The surface our binder covers belongs to a lipocalin/cytosolic fatty-acid binding domain-containing protein from Pteromalinae. It is a patch of aromatic and aliphatic side chains, drawn from strands and short helices and bordered by polar and positively charged residues.

Here is the target: MSRCRRITLVALAALATCSIVCEAQTANFEGTKIVDLNQFVGDWYIVASTPASGTSVNKCGHFVVKKLSENTFAMKYTAVSHKRNSPVVFNANGTVGDDVTETWQLEGSTKFIGPIKQIIIEGNYDSYLATVLSGEKTANFANHRIAMIWSRDKRLSSFVVDKLKRKLSQYANKKDIFTIDQSSC

And here is the starting design, a 65-residue minibinder: MSKKKEKKIAKRAIKEAALEAAVEELKKLLKAKKDGKMSSKEVIKELKEFIREAEDMFDLMFGDD

This is the structural model for those sequences.
């Protein structure tokens, strides 16, 4: 009797295991990384991004991320406009939703952009992230995507950058992911 | 739909939202001036800064044309 129950329980566990594996495979095949806010905090330099024209207008792209709660954070972006030769600054609050996405809400004069969704395609929080931004589903911006490469260091090897560009290629044309100048910052 | 058309549609929608936000900002600044909290010079300065910041964000998202 107990041997028959163990065999039945093993069969049920095998079916549950298969179901869990199928779910995990689906999530992993979408190429998203679980957001770990405790590891996301701190300084990040943007070493490459789309749009190509957009990257040519800024240098020294830099985010500072501060944790506010278990699932919320603040961030500040700073850069230098090539066009104006003067600072670019914006602030946002972020929320980690469903463990795989961030939703950013820009503050102040840039609030009109509306909510931004970020997903992390690949990364090592100690070194680099490859991410994609898009607008929320209900806005025309939702069909426009920004790809970015984040780095803890101002320099990231061209080998790593090229690898990350290939990972991002399903979301943006690789040739449109332009190097952002970090050399005089 | 091509990615070029999607970018153009998004760019137009965001530009319209930026113009609406600038109108609301101007209304806010003119009320502060009417209430004696801001001078005309301060209103102009704040509006110019608002527009510059909006343009910087637009350029970041879509690039300059």
């Amino acid at each position: 009797m107990s041997r028959c129950r163990r065999i039945t329980l093993v069969a049920l566990a095998a079916l549950a295991t298969c179901s869990i594996v199928c779910e995990a495979q689906t999530a992993n095949f979408e190429g998203t990384k679980i957001v770990d806010l405790n590891q996301f905090v701190g300084d990040w330099y943007i070493v490459a991004s789309t749009p190509a024209s957009g990257t040519s207008v800024n240098k020294c792209g830099h985010f500072v991320v501060k944790k506010l709660s278990e699932n919320t954070f603040a961030m500040k972006y700073t850069a230098v406009s090539h066009k104006r030769n003067s600072p670019v600054v914006f602030n946002a609050n972020g929320t980690v939703g469903d463990d795989v996405t961030e939703t950013w809400q820009l503050e102040g004069s840039t609030k009109f952009i509306g909510p931004i969704k970020q997903i992390i395609i690949e990364g090592n929080y100690d070194s680099y992230l490859a991410t994609v931004l898009s607008g929320e589903k209900t806005a025309n911006f939702a069909n426009h995507r920004i790809a970015m490469i984040w780095s803890r260091d101002k320099r990231l090897s061209s080998f790593v950058v090229d690898k990350l560009k290939r990972k991002l290629s399903q979301y943006a044309n690789k040739k449109d992911i332009f190097t952002i100048d970090q050399s005089s910052c | 739909m091509s990615k070029k058309k999607e970018k153009k549609i998004a760019k137009r929608a965001i530009k319209e939202a930026a113009l609406e936000a600038a109108v609301e900002e101007l209304k806010k600044l003119l009320k502060a001036k009417k209430d004696g909290k801001m001078s005309s010079k301060e209103v102009i300065k704040e509006l110019k800064e608002f527009i510059r910041e909006a343009e910087d964000m637009f350029d970041l998202m879509f690039g300059d044309d």

The binder's first helix runs past target residues Phe112, Asn140, Phe141 and His144, while its second reaches Tyr77, Phe90, Leu106 and Ile113. We compare each variant with the best design so far, which we call the template. All the structures and effects you will meet are computed predictions, and none has been tested experimentally.

## Variant 1: E6Y/D56Y

We begin with E6Y/D56Y, which is predicted to destabilize the complex severely. In the template, binder Glu6 rests against target Asn143, and binder Asp56 forms a salt bridge with target Arg84 while touching Val88. The variant cannot be placed reliably on the target. Losing the charge pair is a plausible cause, but either bulky tyrosine could be responsible.

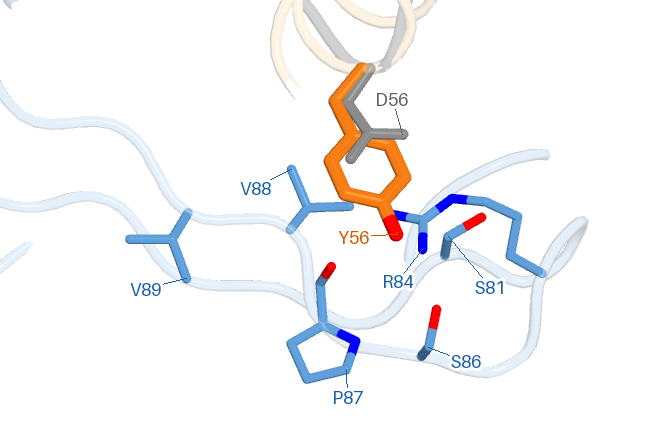
D56Y, with the variant laid onto the earlier design's pose, shows the old side chain in gray, the new in orange and target residues including Arg84 and Val88 in blue. In every panel, a dashed line is a polar contact in that particular model; the discussion ignores those that don't recur across predictions.

## Variant 2: A10I/D64L

Introduced into the binder, A10I/D64L compromises predicted affinity. The small Ala10 sits against target Phe141, whereas isoleucine meets His144 instead. Asp64 only grazes the target, and leucine finds no lasting partner. Contacts with target Asn143, Ile113 and Ser109 also disappear, so perhaps the larger residue at 10 shifts the binder.

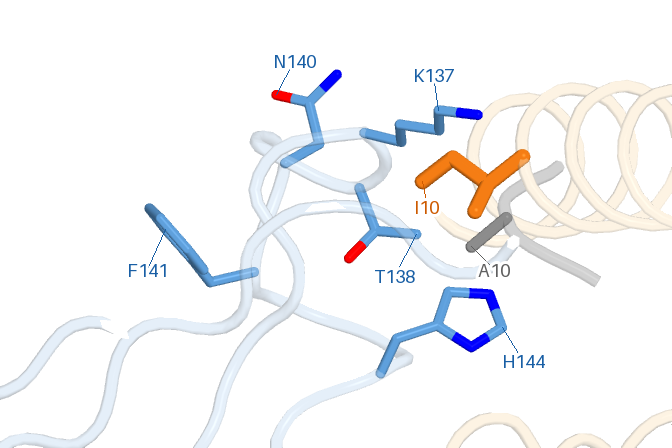
A10I is shown near target Asn140, Phe141 and His144.

## Variant 3: R52W/E53S

Incorporating R52W/E53S is expected to reduce affinity sharply. Tryptophan keeps the contact that binder Arg52 makes with target Arg84, without the like charge. Serine, however, loses the hydrogen bond from binder Glu53 to target Ser109, and binder Ala10 leaves target Phe141. The shorter side chain at 53 is a reasonable suspect, though we cannot separate the mutations.

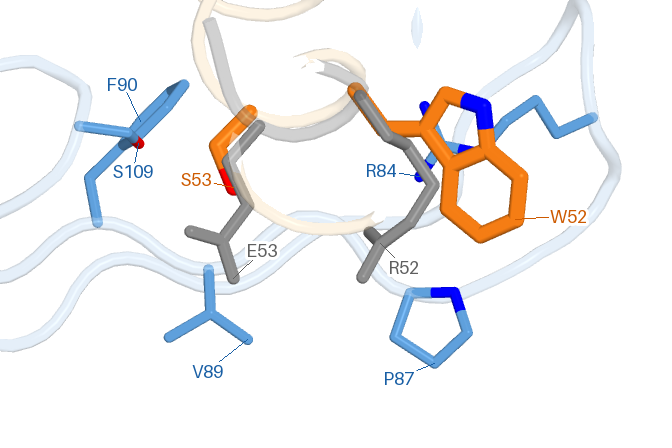
R52W/E53S is shown with target Arg84, Val89 and Ser109.

## Variant 4: F50W/R52I

Applied to the template, F50W/R52I is roughly neutral for predicted binding. Tryptophan lies against target Ser109 as phenylalanine does, and isoleucine still touches target Arg84. You might expect a reward for separating the arginines, but this pair brings none, so the starting design remains our template.

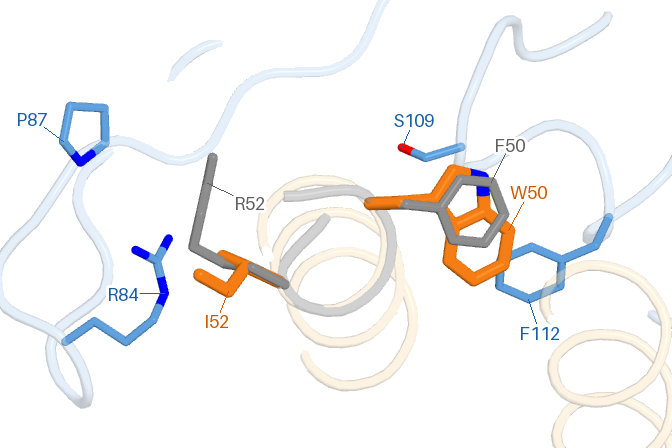
F50W/R52I is shown with target Ser109 and Arg84.

## Variant 5: E6S/G63F

What E6S/G63F produces in the model is much weaker binding. Serine gives up the contact of Glu6 with target Asn143. Phenylalanine meets target Thr50, Pro51 and Ala52, in a region that Gly63 only brushes, and target Phe112 trades binder Ala21 for Met57. The added contact is evidently not enough. Glycine permits backbone shapes that phenylalanine resists, which may matter in this binder loop.

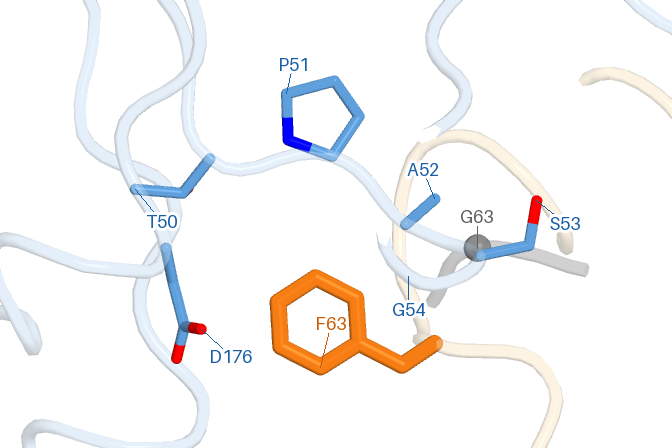
G63F is shown beside target Thr50, Pro51 and Ala52.

## Variant 6: K7S/M57Y

With K7S/M57Y, the modelled complex is strongly destabilized. Serine hydrogen-bonds to target His144, which Lys7 simply leans against. Tyrosine keeps the contacts of Met57 with target Phe90, Leu106 and Ile113 but loses Thr110. Meanwhile, binder Ile14 and Met61 both lose target Ile113, and Ile14 moves from Phe141 to Thr138. A rigid ring may fit poorly where flexible methionine sits, although the serine could contribute.

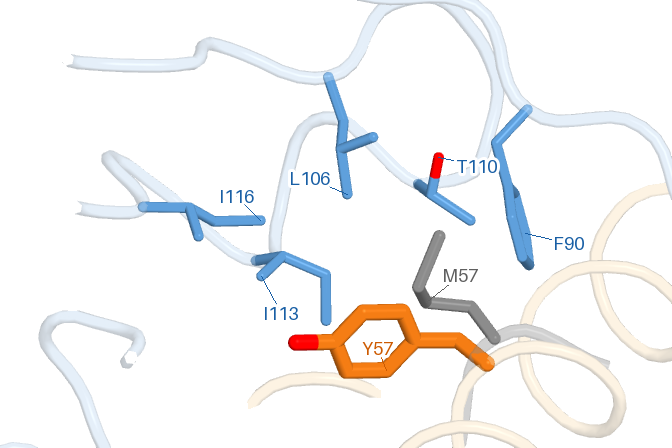
M57Y is shown among target Phe90, Leu106, Thr110 and Ile113.

## Variant 7: D59F

With D59F in the binder, predicted affinity is about conserved. The salt bridge from Asp59 to target Lys83 gives way to ring contacts with target Ser56, Val57 and Asn58. One kind of interaction seems to compensate for the other, and we keep the template.

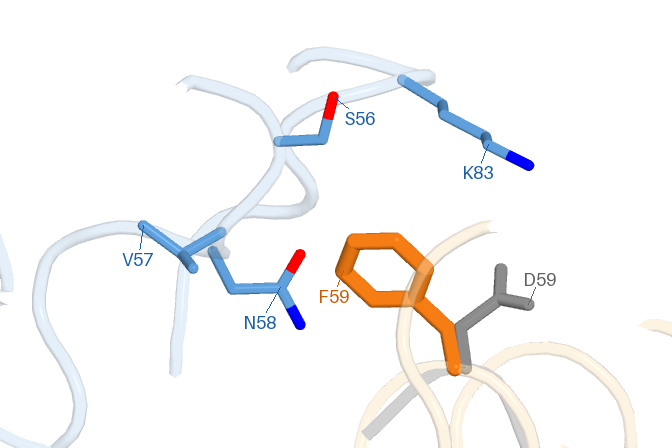
D59F is shown with target Ser56, Val57, Asn58 and Lys83.

## Variant 8: F50Y/L60F

Incorporating F50Y/L60F should boost affinity, according to the prediction. Tyrosine preserves the contact with target Ser109. Phenylalanine keeps the partners of Leu60, target Tyr77 and Phe90, and also reaches Ile146. Elsewhere, binder Met57 takes over from Ala21 at target Phe112, and binder Glu6 loses target Asn143. Fuller packing of an aromatic pocket is the likely explanation, though neither mutation is tried alone. We carry both forward as the new template.

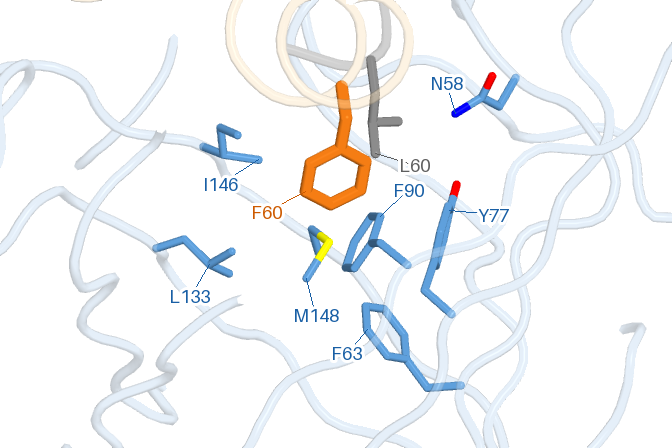
L60F is shown among target Tyr77, Phe90, Leu133 and Ile146.

## Variant 9: E6Q/F60M

Applied to this template, E6Q/F60M is predicted to disfavor binding. Glutamine touches target Asn143, where Glu6 now has no steady contact. Methionine holds target Tyr77 and Phe90 but loses Ile146, and binder Met57 loses target Phe112. This undoes the contacts we just gained, which supports, without proving, a preference for the ring at 60.

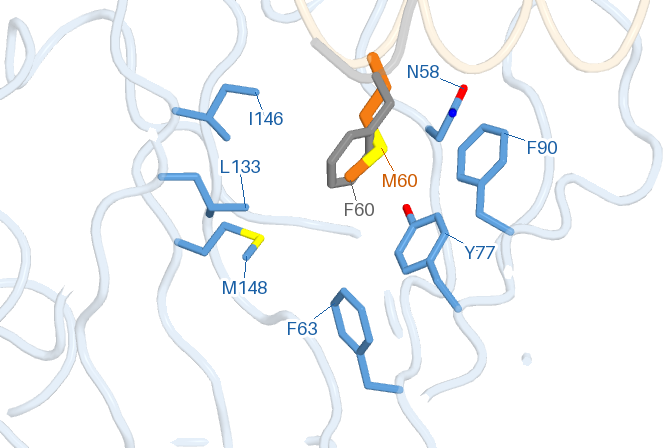
F60M is shown among target Tyr77, Phe90 and Ile146.

## Variant 10: E6D

What E6D produces is tighter predicted binding. Where glutamate has no stable partner, aspartate hydrogen-bonds to target Asn140 and Asn143. Binder Ile9 and Ala10 also settle against Asn140, and binder Ile14 reaches target Lys137. The charge is the same, so the shorter side chain probably places its carboxylate better for the asparagine amides. This mutation joins the template.

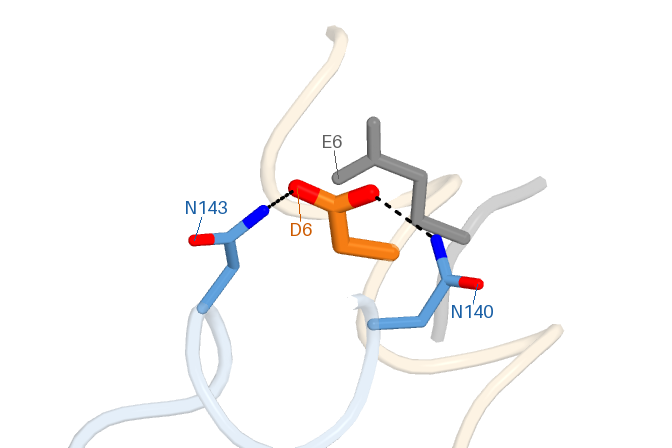
E6D is shown with target Asn140 and Asn143.

## Variant 11: M61Q

The computed outcome of M61Q is a far less stable complex. Binder Met61 nestles among target Ile113, Ile116, Phe141 and Ile146. Glutamine retains only Ile113 of these, although the backbone hydrogen bond to target His144 survives. Binder Asp6 also loses its bond to target Asn140, and Ile9 and Ala10 leave that residue. A polar amide seems ill suited to this greasy pocket.

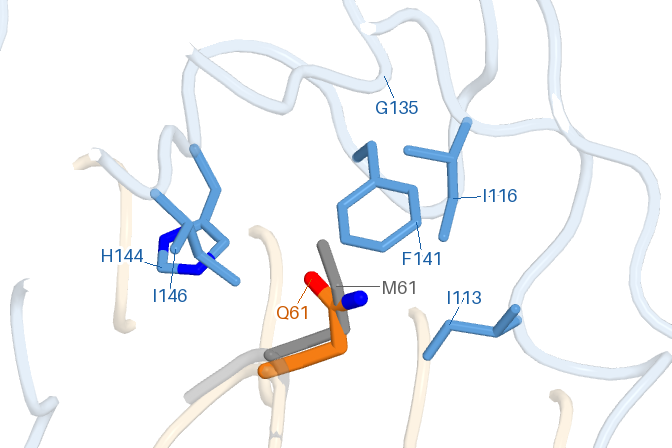
M61Q is shown among target Ile113, Ile116, Phe141 and Ile146.

## Variant 12: M61V

Introducing M61V lowers predicted affinity. Valine keeps the backbone bond and most of methionine's partners but misses target Ile116. The same links to target Asn140 go, despite new contacts from binder Ile14 to target Ile113 and binder Asp64 to target Ser56. Valine costs less than glutamine, which suggests that position 61 needs hydrophobic character first, and reach as well.

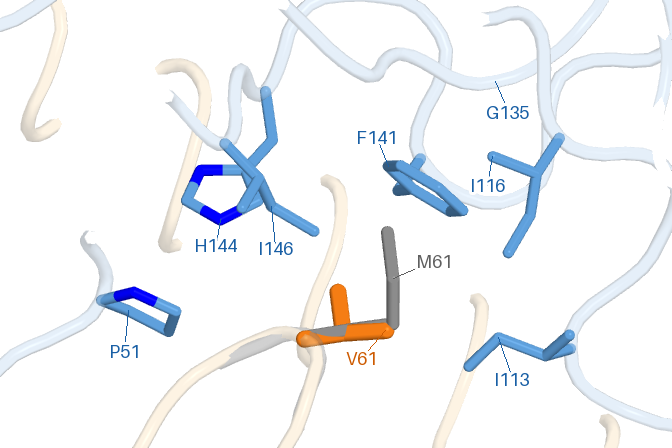
M61V is shown with target Ile113, Ile116, Phe141 and Ile146.

## Variant 13: A17S

Incorporating A17S is not expected to alter affinity appreciably. Binder Ala17 touches target Lys137, and serine turns that contact into a hydrogen bond. Such a bond may do little more than replace one with water, and alanine stays in the template.

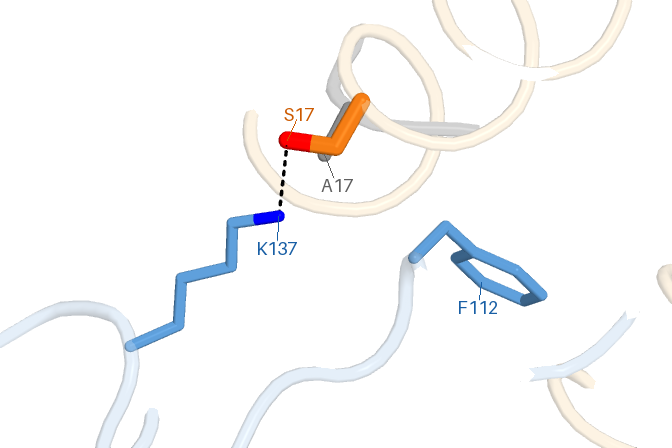
A17S is shown with target Phe112 and Lys137.

## Variant 14: K7D

Applied to the template, K7D disfavors binding in the model. Aspartate hydrogen-bonds to target His144 in place of the lysine's packing, but neighboring binder Asp6 loses its bond to target Asn140. Both short polar residues tried at 7 make this histidine bond, and both variants fall behind, so the long lysine may cover His144 more usefully.

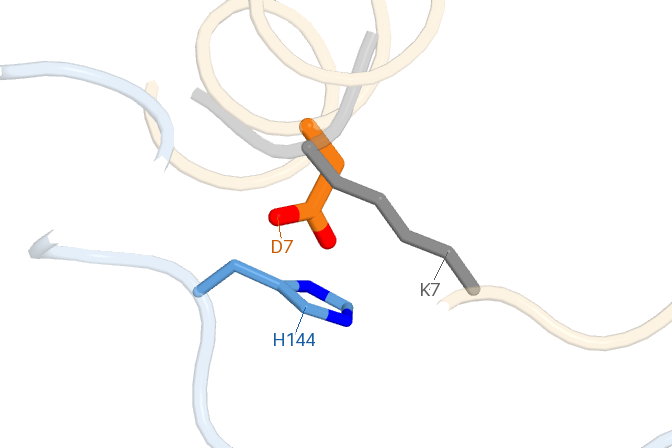
K7D is shown beside target His144.

## Variant 15: M57Q

What M57Q produces is far weaker predicted binding. Glutamine keeps methionine's contacts with target Phe90, Leu106, Thr110 and Ile113 but loses Phe112. The first helix loosens too, with binder Asp6 and Ala10 losing links to target Asn140 and Ile14 leaving target Lys137. The side chains are similar in length, so burying a polar amide is the probable cost. Alongside the tyrosine variant, this suggests a site suited to a flexible, nonpolar residue.

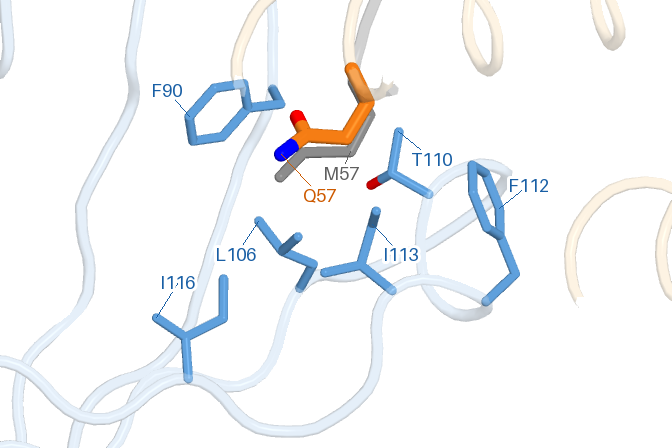
M57Q is shown among target Phe90, Leu106, Phe112 and Ile113.

## What this target wants

Our best design carries E6D/F50Y/L60F. It has a confidently modelled interface and is predicted to bind far better than the starting design.

Here is its sequence: MSKKKDKKIAKRAIKEAALEAAVEELKKLLKAKKDGKMSSKEVIKELKEYIREAEDMFDFMFGDD

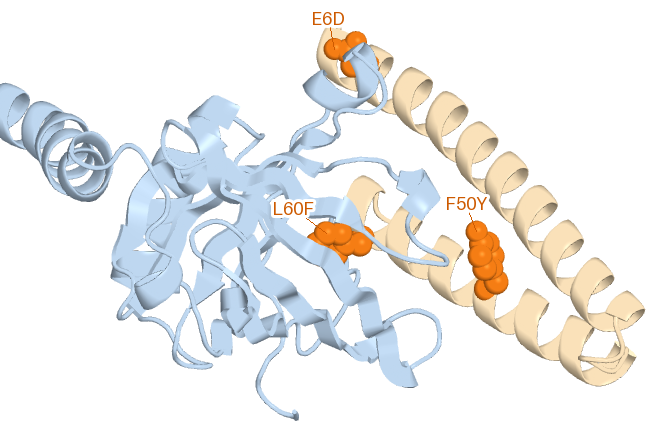
The whole final complex is shown with the target in pale blue, the binder in pale orange and the side chains that differ from the start as orange spheres.

The predictions favor a hydrophobic center on the binder's second helix. That means methionine at 57 against target Phe90, Leu106 and Ile113, methionine at 61 reaching Ile116 and Phe141, and probably phenylalanine at 60 beside Tyr77 and Phe90. Binder Ile14 and Phe62 extend this cover over target Phe141.

Around that center, they favor aspartate at binder position 6 for target Asn140 and Asn143, and lysine at 7 against His144. On the weaker evidence of paired mutations, keep binder Ala10 and Gly63 small, and preserve Glu53 for target Ser109 and Asp56 for target Arg84. Binder positions 17, 50, 52 and 59 appear more tolerant.

Avoid polar side chains at 57 and 61, and avoid shortening 61. And be wary of judging a mutation by a new hydrogen bond or contact alone, because in these models a local gain often comes with a loss elsewhere on the interface.